The surface this nanobody covers is a patch of strands and adjoining loops in the C-terminal half of the target, an N-terminal cleavage protein from an unclassified Staphylococcus. Hydrophobic side chains lie there among lysines and other polar residues. All the structures are models, so read every effect on binding as a prediction, not a measurement.

Target sequence: MNLQIVNEEYEIKHFITKLNYFKSKAISSNRSIALVFTNNSNIIRVVEEKGNKYKFNIPHGKIVNIAKIKTLNFNKDGNINHFGSIIIAMNQHTYKIILHIEKGRIRYVQI

Starting nanobody: QVQLVESGGGLVQAGGSLRLSCAASGSISTKRSMGWYRQAPGKQRELVAAIFSKDTTEYADSVKGRFTLSRDNAKNTVYLQMNSLKPEDTAVYYCNVIGPNGYWGQGTQVTVSS

Predicted complex (target, then binder):
């Protein structure tokens, strides 16, 4: 097994776990949560309803996006805006994270 | 160490075509995600087209249908075929290895006259 490839996919899966955490938090807190993706960065800014702001990163990753900024919003019902997808480039492979509208279902594919 | 050398830029009339090349020197045994960025005077550098390890491509809306990105892995080279060029495509075009430890070329000038 190639340990470098396993480590990258682990980081992508962990990132998806973080996205699902924010979906669940938006529902349980009855407050919307926005995640702000900046192109060429590995840092995601989090803006919660009522003004809480913080950030987390994707270790060894880089956000690839045509626009400079792209925002994912989880509403209090767990539904999302028309976000579509975000591309994360890792050292060896690149992944497309795909978010379904209305159900907030999150999946990835290696591209 | 990897070096990127862009070529194929130049002066062309509106409606014309150019083919940019980006040759990577050094060892690139795995397919890397590669991109073309451009920067016009007074503007920020923007991603124009990207090709990923499985040869999936993404394009900026402003170039979709006119630009085509392809790869020749045997030559470690990516190509940007630019058709139906417009004056607003005038910029320095940069090749980039996309990733956390990516590399940039020096750029090649593309000038589209009316």
């Amino acid at each position: 097994m190639n340990l470098q490839i396993v480590n990258e996919e682990y980081e992508i899966k962990h990132f998806i776990t973080k996205l699902n955490y924010f979906k669940s938090k938006a529902i349980s807190s009855n407050r919307s949560i926005a995640l702000v993706f900046t192109n060429n960065s590995n840092i995601i800014r989090v803006v919660e309803e009522k003004g809480n702001k913080y950030k987390f990163n994707i270790p060894h990753g880089k956000i690839v996006n045509i626009a400079k900024i792209k925002t994912l919003n989880f509403n209090k019902d767990g539904n999302i805006n028309h976000f579509g997808s975000i591309i994360i480039a890792m050292n060896q492979h690149t992944y497309k994270i795909i978010l379904h509208i209305e159900k907030g279902r999150i999946r990835y594919v290696q591209i | 160490q990897v070096q990127l050398v862009e070529s194929g830029g130049g002066l062309v009339q509106a409606g014309g075509s150019l083919r940019l090349s980006c040759a990577a020197s050094g060892s690139i045994s795995t397919k890397r995600s590669m991109g073309w960025y451009r920067q016009a005077p007074g503007k920020q550098r923007e991603l124009v087209a990207a090709i990923f390890s499985k040869d999936t491509t993404e394009y900026a809306d402003s170039v979709k249908g006119r630009f085509t990105l392809s790869r020749d892995n045997a030559k470690n080279t990516v190509y940007l075929q630019m058709n139906s060029l417009k004056p607003e495509d005038t910029a320095v075009y940069y090749c980039n290895v996309i990733g956390p430890n990516g590399y940039w070329g020096q750029g090649t000038q593309v000038t589209v006259s009316s």

Numbering runs sequentially along each chain and follows no antibody scheme. Each mutant is compared with the parent sequence, meaning the best design up to that point, and the parent changes only when a mutant beats it.

R32E reverses the charge of a CDR1 arginine that only grazes the target's Asn91. The mutant is a poorer predicted binder. Glu32 finds no lasting partner, and the binder's Pro100 loses touch with target residues His60 and Asn91. The arginine may help position the neighbouring CDR3 despite its own light contact.

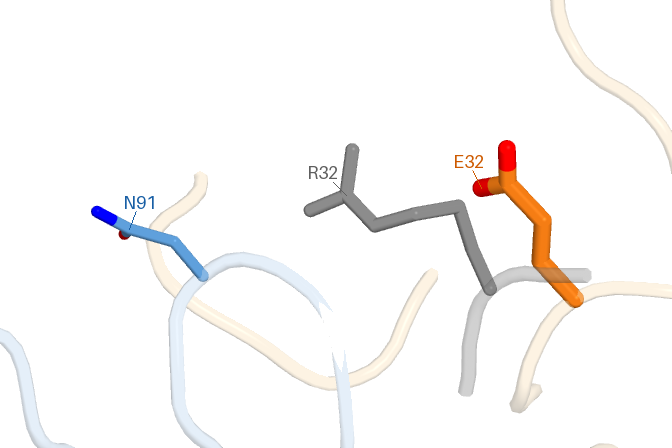
R32E near Asn91, with the old side chain in gray, the new one in orange and target residues in blue. The close-ups each come from a single predicted structure, whose polar contacts are dashed; some don't hold up in repeat predictions, and the text doesn't count them.

S33H puts an imidazole ring in place of a CDR1 serine that hydrogen bonds to the target's Thr94. The modelled interaction gets much weaker, and the nanobody can no longer be placed reliably. A rigid ring probably cannot reproduce the short reach and geometry of the hydroxyl.

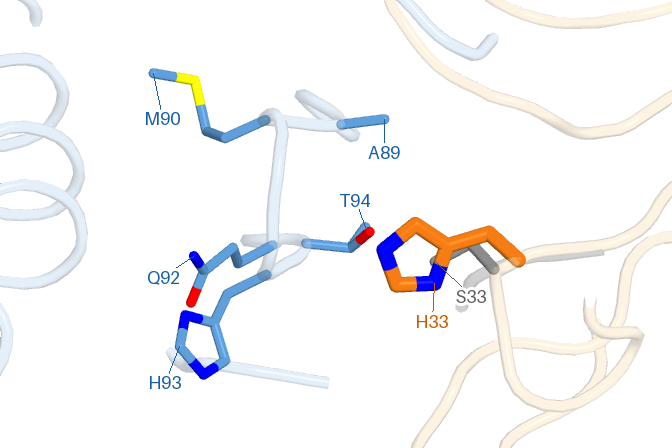
S33H with target residues Ala89, Met90, Gln92, His93 and Thr94.

In CDR2, F52P replaces a phenylalanine resting against the target's Ile87, Thr94 and Ile111. This one comes out far behind in the prediction, with no trustworthy binding mode. Losing the ring likely leaves that largely hydrophobic patch uncovered, and proline may also distort the backbone.

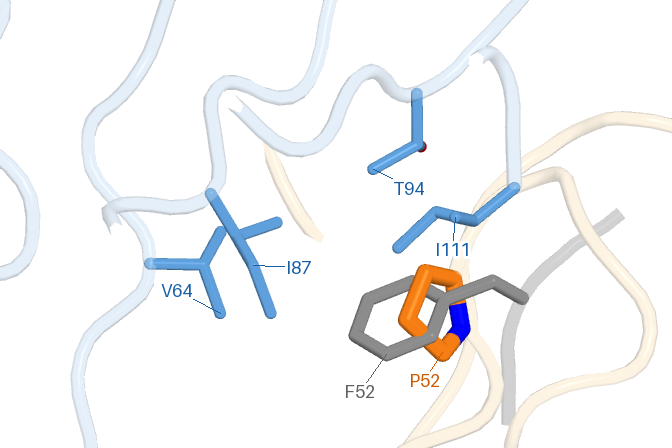
F52P laid onto the earlier design's pose, with target residues Val64, Ile87, Thr94 and Ile111.

P100Y changes the CDR3 proline that lies against target residues His60, Met90 and Asn91. The result is a poorer predicted binder. Tyr100 merely brushes the target's Lys62, and a new hydrogen bond from the binder's Asn101 to that lysine does not compensate. The large ring seems unable to settle where the compact proline sits.

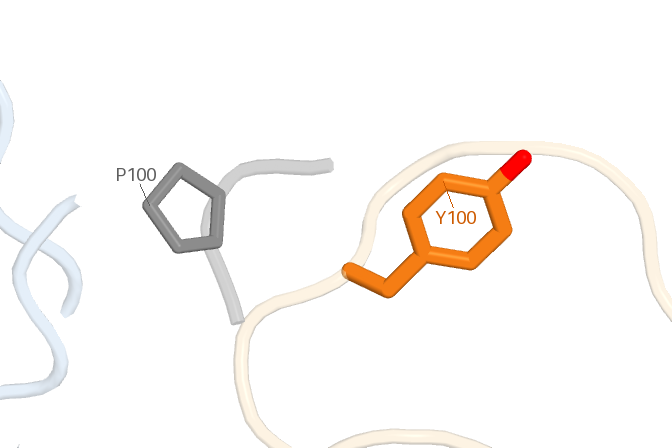
P100Y, with the old binder laid onto the new pose and no target residue close enough to be drawn.

One position earlier, G99D adds an acidic side chain to a glycine whose backbone hydrogen bonds to the target's Lys62. The modelled interaction weakens. Asp99 hardly reaches the lysine, and the hydrogen bond is gone. The binder's Glu58 gains contact with target Ile66, while Pro100 loses target Asn91. An acid beside a lysine sounds attractive, but here it appears to displace the loop without forming a salt bridge.

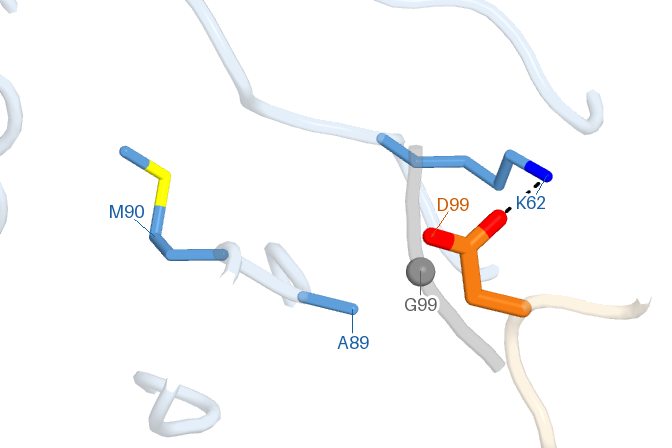
G99D with target residues Lys62, Ala89 and Met90.

G99S gives the same glycine, with its backbone bond to target Lys62, a small neutral side chain. It comes out ahead in the prediction and joins the parent sequence. The backbone bond survives, and the binder's Pro100 trades the target's Asn91 for Ala89. Elsewhere, binder residues Lys54 and Glu58 let go of target Gln110 and Ile87, respectively. The contacts do not clearly explain the gain, though serine may steady the loop by being less flexible than glycine.

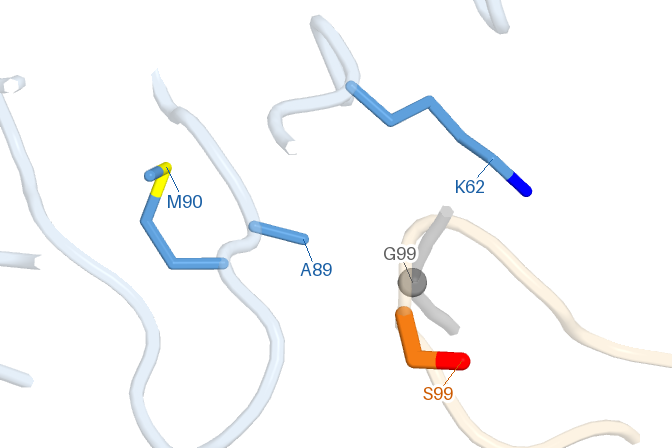
G99S with target residues Lys62, Ala89 and Met90.

In this parent, the binder's Pro100 sits against target Gly61, Ala89 and Met90, and P100S swaps it for a small polar residue. The mutant falls behind in the prediction. Yet Ser100 touches Gly61, hydrogen bonds to the target backbone at His60 and Asn91, and pairs backbone to backbone with Met90. Those bonds presumably fail to repay the cost of shedding water and losing proline's rigidity.

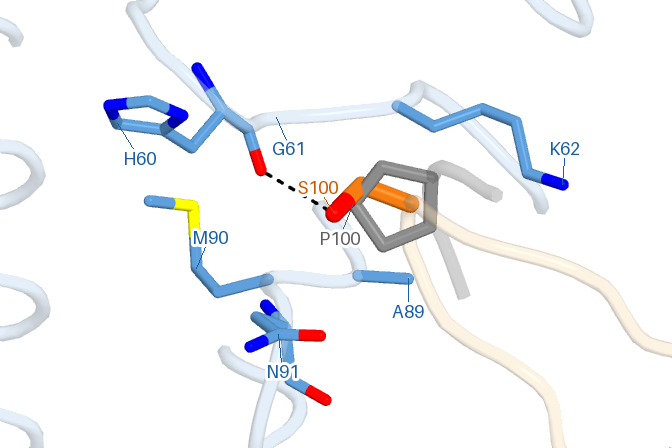
P100S with target residues His60, Gly61, Lys62, Ala89, Met90 and Asn91.

P100T offers a branched, hydroxyl-bearing residue in place of the proline's contacts with target Gly61, Ala89 and Met90. Here the modelled interaction gets weaker. Thr100 leans on the target's Gly61 and Lys62 but leaves Ala89 and Met90, suggesting a less suitable fit against this side of the patch.

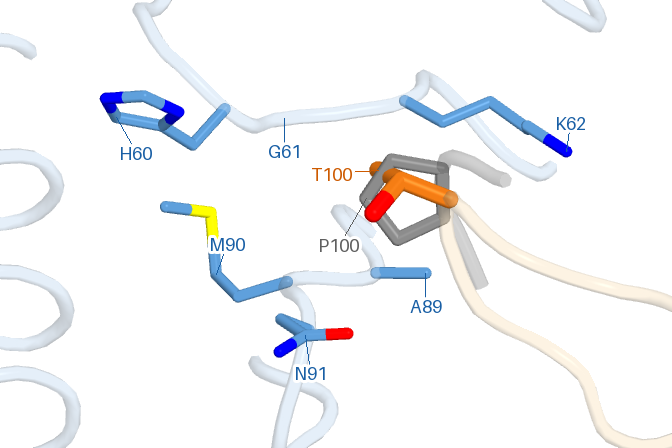
P100T with target residues His60, Gly61, Lys62, Ala89, Met90 and Asn91.

K54M removes the charge from a CDR2 lysine lying along the target's Ile111. It is a poorer predicted binder. Met54 keeps that contact, but the binder's framework Leu47 loses target Ile66. Ile111 ends the target chain as modelled, so the lysine may benefit from the terminal carboxylate, although no salt bridge is seen.

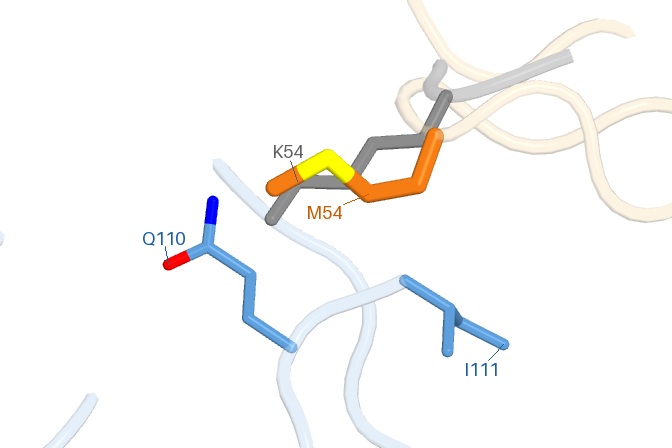
K54M with target residues Gln110 and Ile111.

P100V puts a small hydrophobic residue where the binder's proline meets target Gly61, Ala89 and Met90. The prediction places it behind the parent. Val100 touches the target's Gly61, Met90 and Asn91, much as proline does in one model or another. With tyrosine, serine and threonine also falling short, the likeliest common explanation is that proline's ring holds CDR3 in a useful shape.

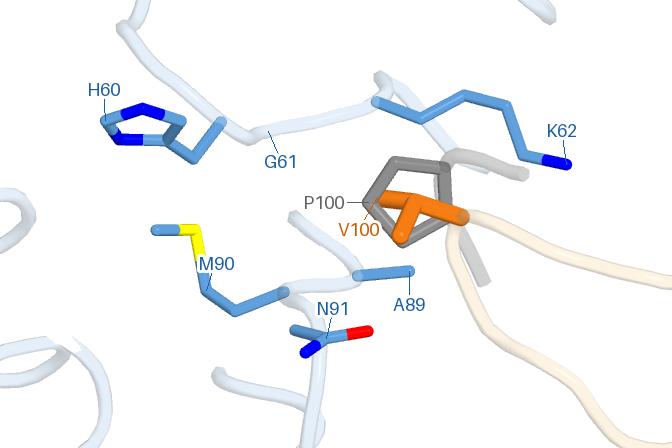
P100V with target residues His60, Gly61, Lys62, Ala89, Met90 and Asn91.

F52V keeps CDR2 hydrophobic but shortens the side chain that covers target Ile87, Thr94 and Ile111. Predicted binding is far poorer, and the model gives no dependable placement. Valine lacks proline's backbone restrictions, so the two results together point to the missing bulk and flat face of the phenyl ring.

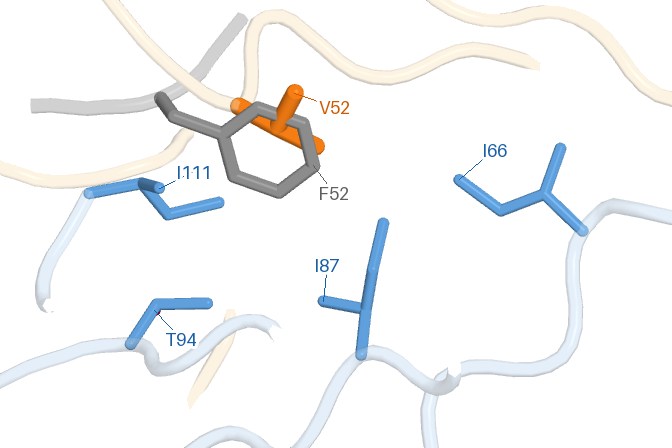
F52V with target residues Ile66, Ile87, Thr94 and Ile111.

S33R replaces the binder's serine, hydrogen bonded to target Thr94, with a long, positively charged residue. The prediction is essentially unchanged, so the serine stays. Arg33 retains the Thr94 bond, lies against target Ala89 and hydrogen bonds to the target backbone at Met90 and His93. The binder's Glu58 regains target Ile87, but Pro100 loses target Gly61, Ala89 and Met90. Arginine seems flexible enough to fit where histidine does not, with its gains offset by the losses in CDR3.

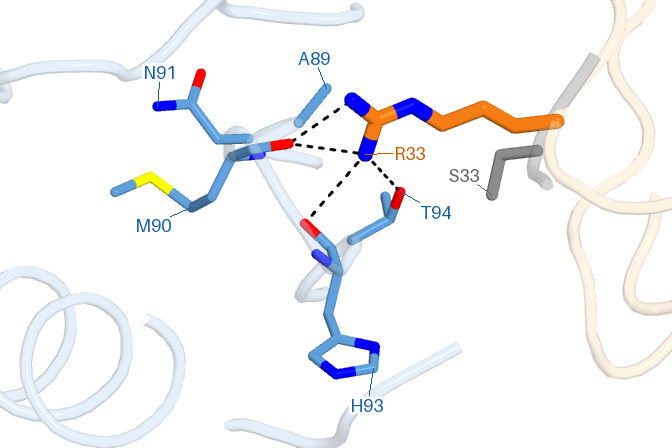
S33R with target residues Ala89, Met90, Asn91, His93 and Thr94.

E58I changes a CDR2 glutamate that touches the target's Ile66 and forms a salt bridge with its Lys96. The modelled interaction gets stronger, and the substitution is carried forward alongside G99S. Ile58 nestles against both Ile66 and Ile87 of the target. The binder's Gln44 also gains a hydrogen bond to target Lys68, Phe52 reaches target Val64, and Lys54 recovers target Gln110. Covering the target's isoleucines with a nonpolar side chain is apparently worth more than the salt bridge.

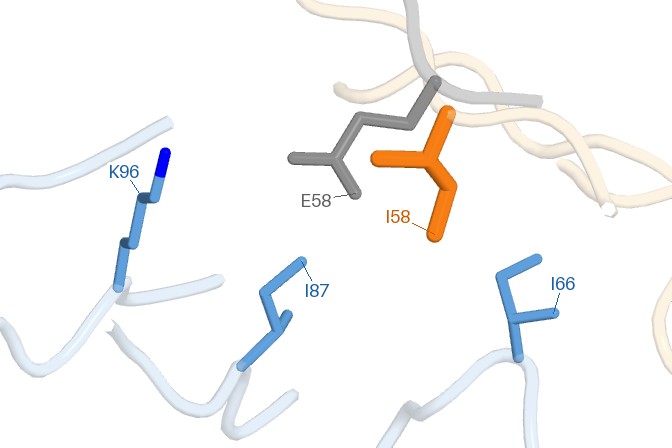
E58I with target residues Ile66, Ile87 and Lys96.

I98F enlarges a CDR3 isoleucine that contacts the target's Val64. This mutant is a much poorer predicted binder. Phe98 still touches Val64, and the binder's Asn96 gains a hydrogen bond to target Lys62. However, Gln44 loses its bond to target Lys68 and Ile58 loses target Ile87. The ring may act as a wedge, shifting the nanobody off its other contacts.

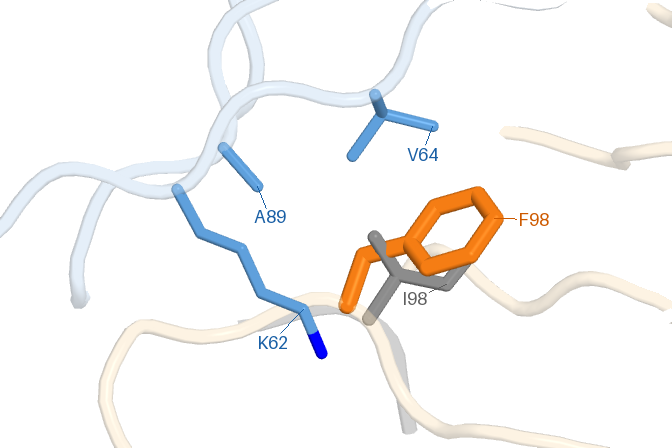
I98F with target residues Lys62, Val64 and Ala89.

I58L moves the branch point of the binder side chain that spans target Ile66 and Ile87. It finishes about level with the parent in the prediction, and isoleucine is retained. Leu58 holds on to Ile66 alone, which suggests that aliphatic character matters more here than exact shape.

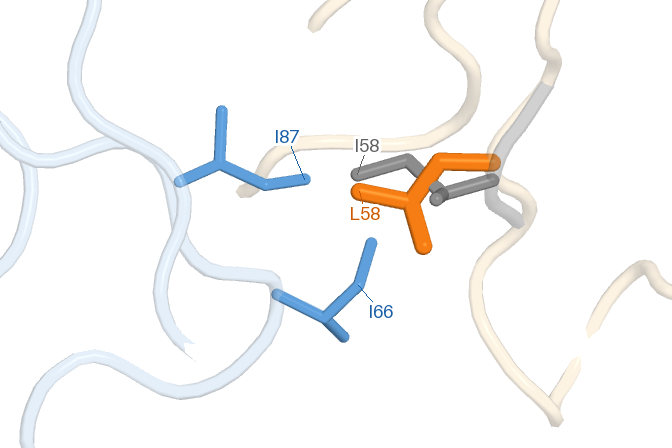
I58L with target residues Ile66 and Ile87.

S53Q lengthens a CDR2 serine that bonds to the backbone of target Ile111 in the starting model but only skims that residue in the current parent. The mutant is a better predicted binder and becomes the parent sequence. Gln53 hydrogen bonds to the backbone of target Gln92 and rests against target His93. Its extra length probably lets it engage a loop that serine cannot reach.

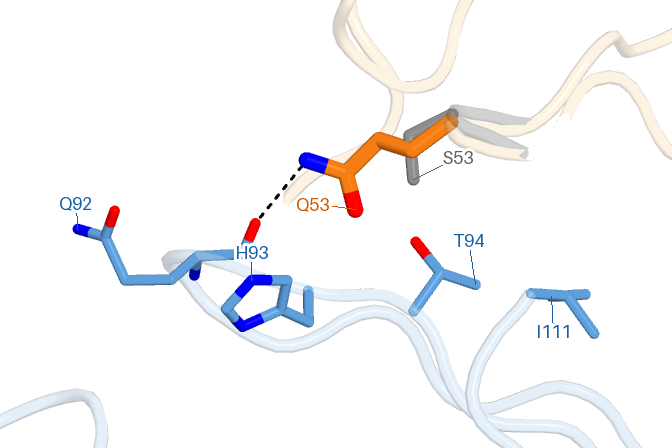
S53Q with target residues Gln92, His93, Thr94 and Ile111.

N101S shortens a CDR3 asparagine in marginal contact with the target's Asn91. The modelled interaction is about as strong as before, and the substitution is not adopted. Ser101 has no consistent contact with the target, so this position seems to contribute little directly.

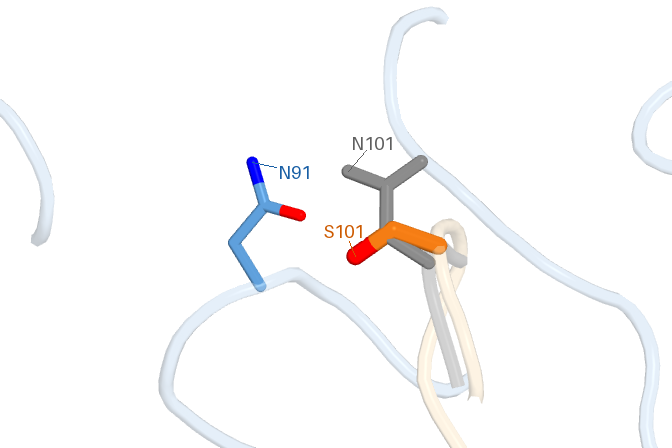
N101S near the target's Asn91.

S33E brings a negative charge to the CDR1 site that hydrogen bonds to target Thr94. It lands far behind in the prediction, without a credible bound arrangement. Since arginine is tolerated, length alone is an unlikely cause. Arginine can donate hydrogen bonds to the nearby target backbone carbonyls, whereas a carboxylate would face them unfavorably.

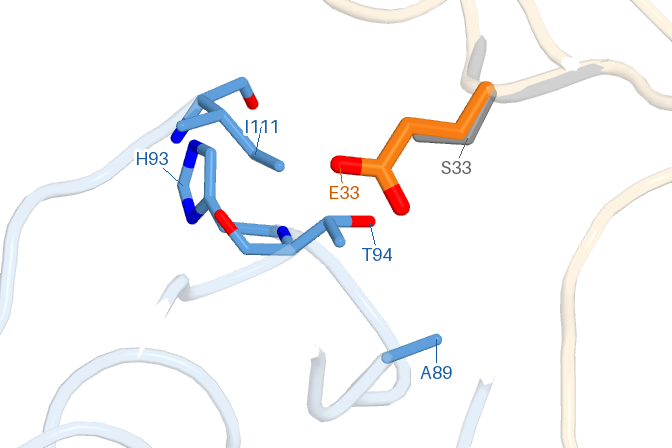
S33E laid onto the earlier design's pose, with target residues Ala89, His93, Thr94 and Ile111.

The best design overall carries S53Q, E58I and G99S. It is a far better predicted binder than the starting nanobody, and its interface is modelled with confidence.

Final nanobody: QVQLVESGGGLVQAGGSLRLSCAASGSISTKRSMGWYRQAPGKQRELVAAIFQKDTTIYADSVKGRFTLSRDNAKNTVYLQMNSLKPEDTAVYYCNVISPNGYWGQGTQVTVSS

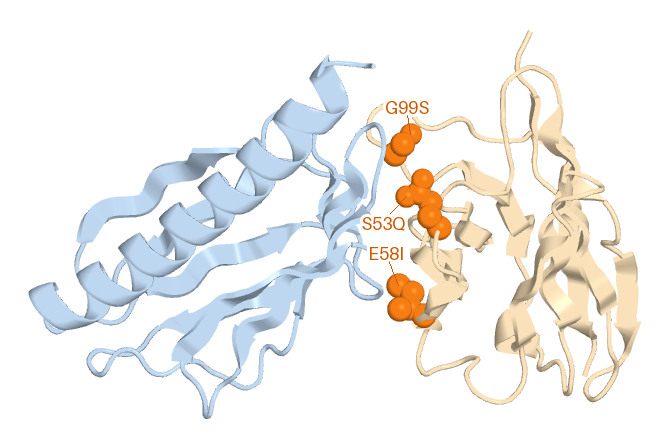
The final complex, with the target in pale blue, the binder in pale orange and the side chains that differ from the start as orange spheres.

For this target, the predictions favor well-fitted nonpolar cover of its Val64, Ile66, Ile87 and Ile111. On the binder, that means a large ring like phenylalanine at 52, isoleucine or leucine at 58, and isoleucine at 98, with framework Leu47 and Ala60 also meeting target Ile66. CDR3 does best with proline at 100, against the target's His60, Gly61, Met90 and Asn91. Serine is preferred at binder position 99, although its bond to target Lys62 is not evident in the final model.

Around that core, the models favor polar residues of the right reach: serine or arginine at binder position 33 for target Thr94, and glutamine at 53 for target Gln92 and His93. Also worth keeping are the binder's Arg32, which ends up bonded to the backbone of target Asn91, Lys54 beside target Gln110 and Ile111, and Gln44 at target Lys68. The predictions argue against acids at binder positions 32, 33, 58 and 99, histidine at 33, methionine at 54, a small residue at 52, an aromatic ring at 98, and giving up Pro100, even in exchange for extra hydrogen bonds.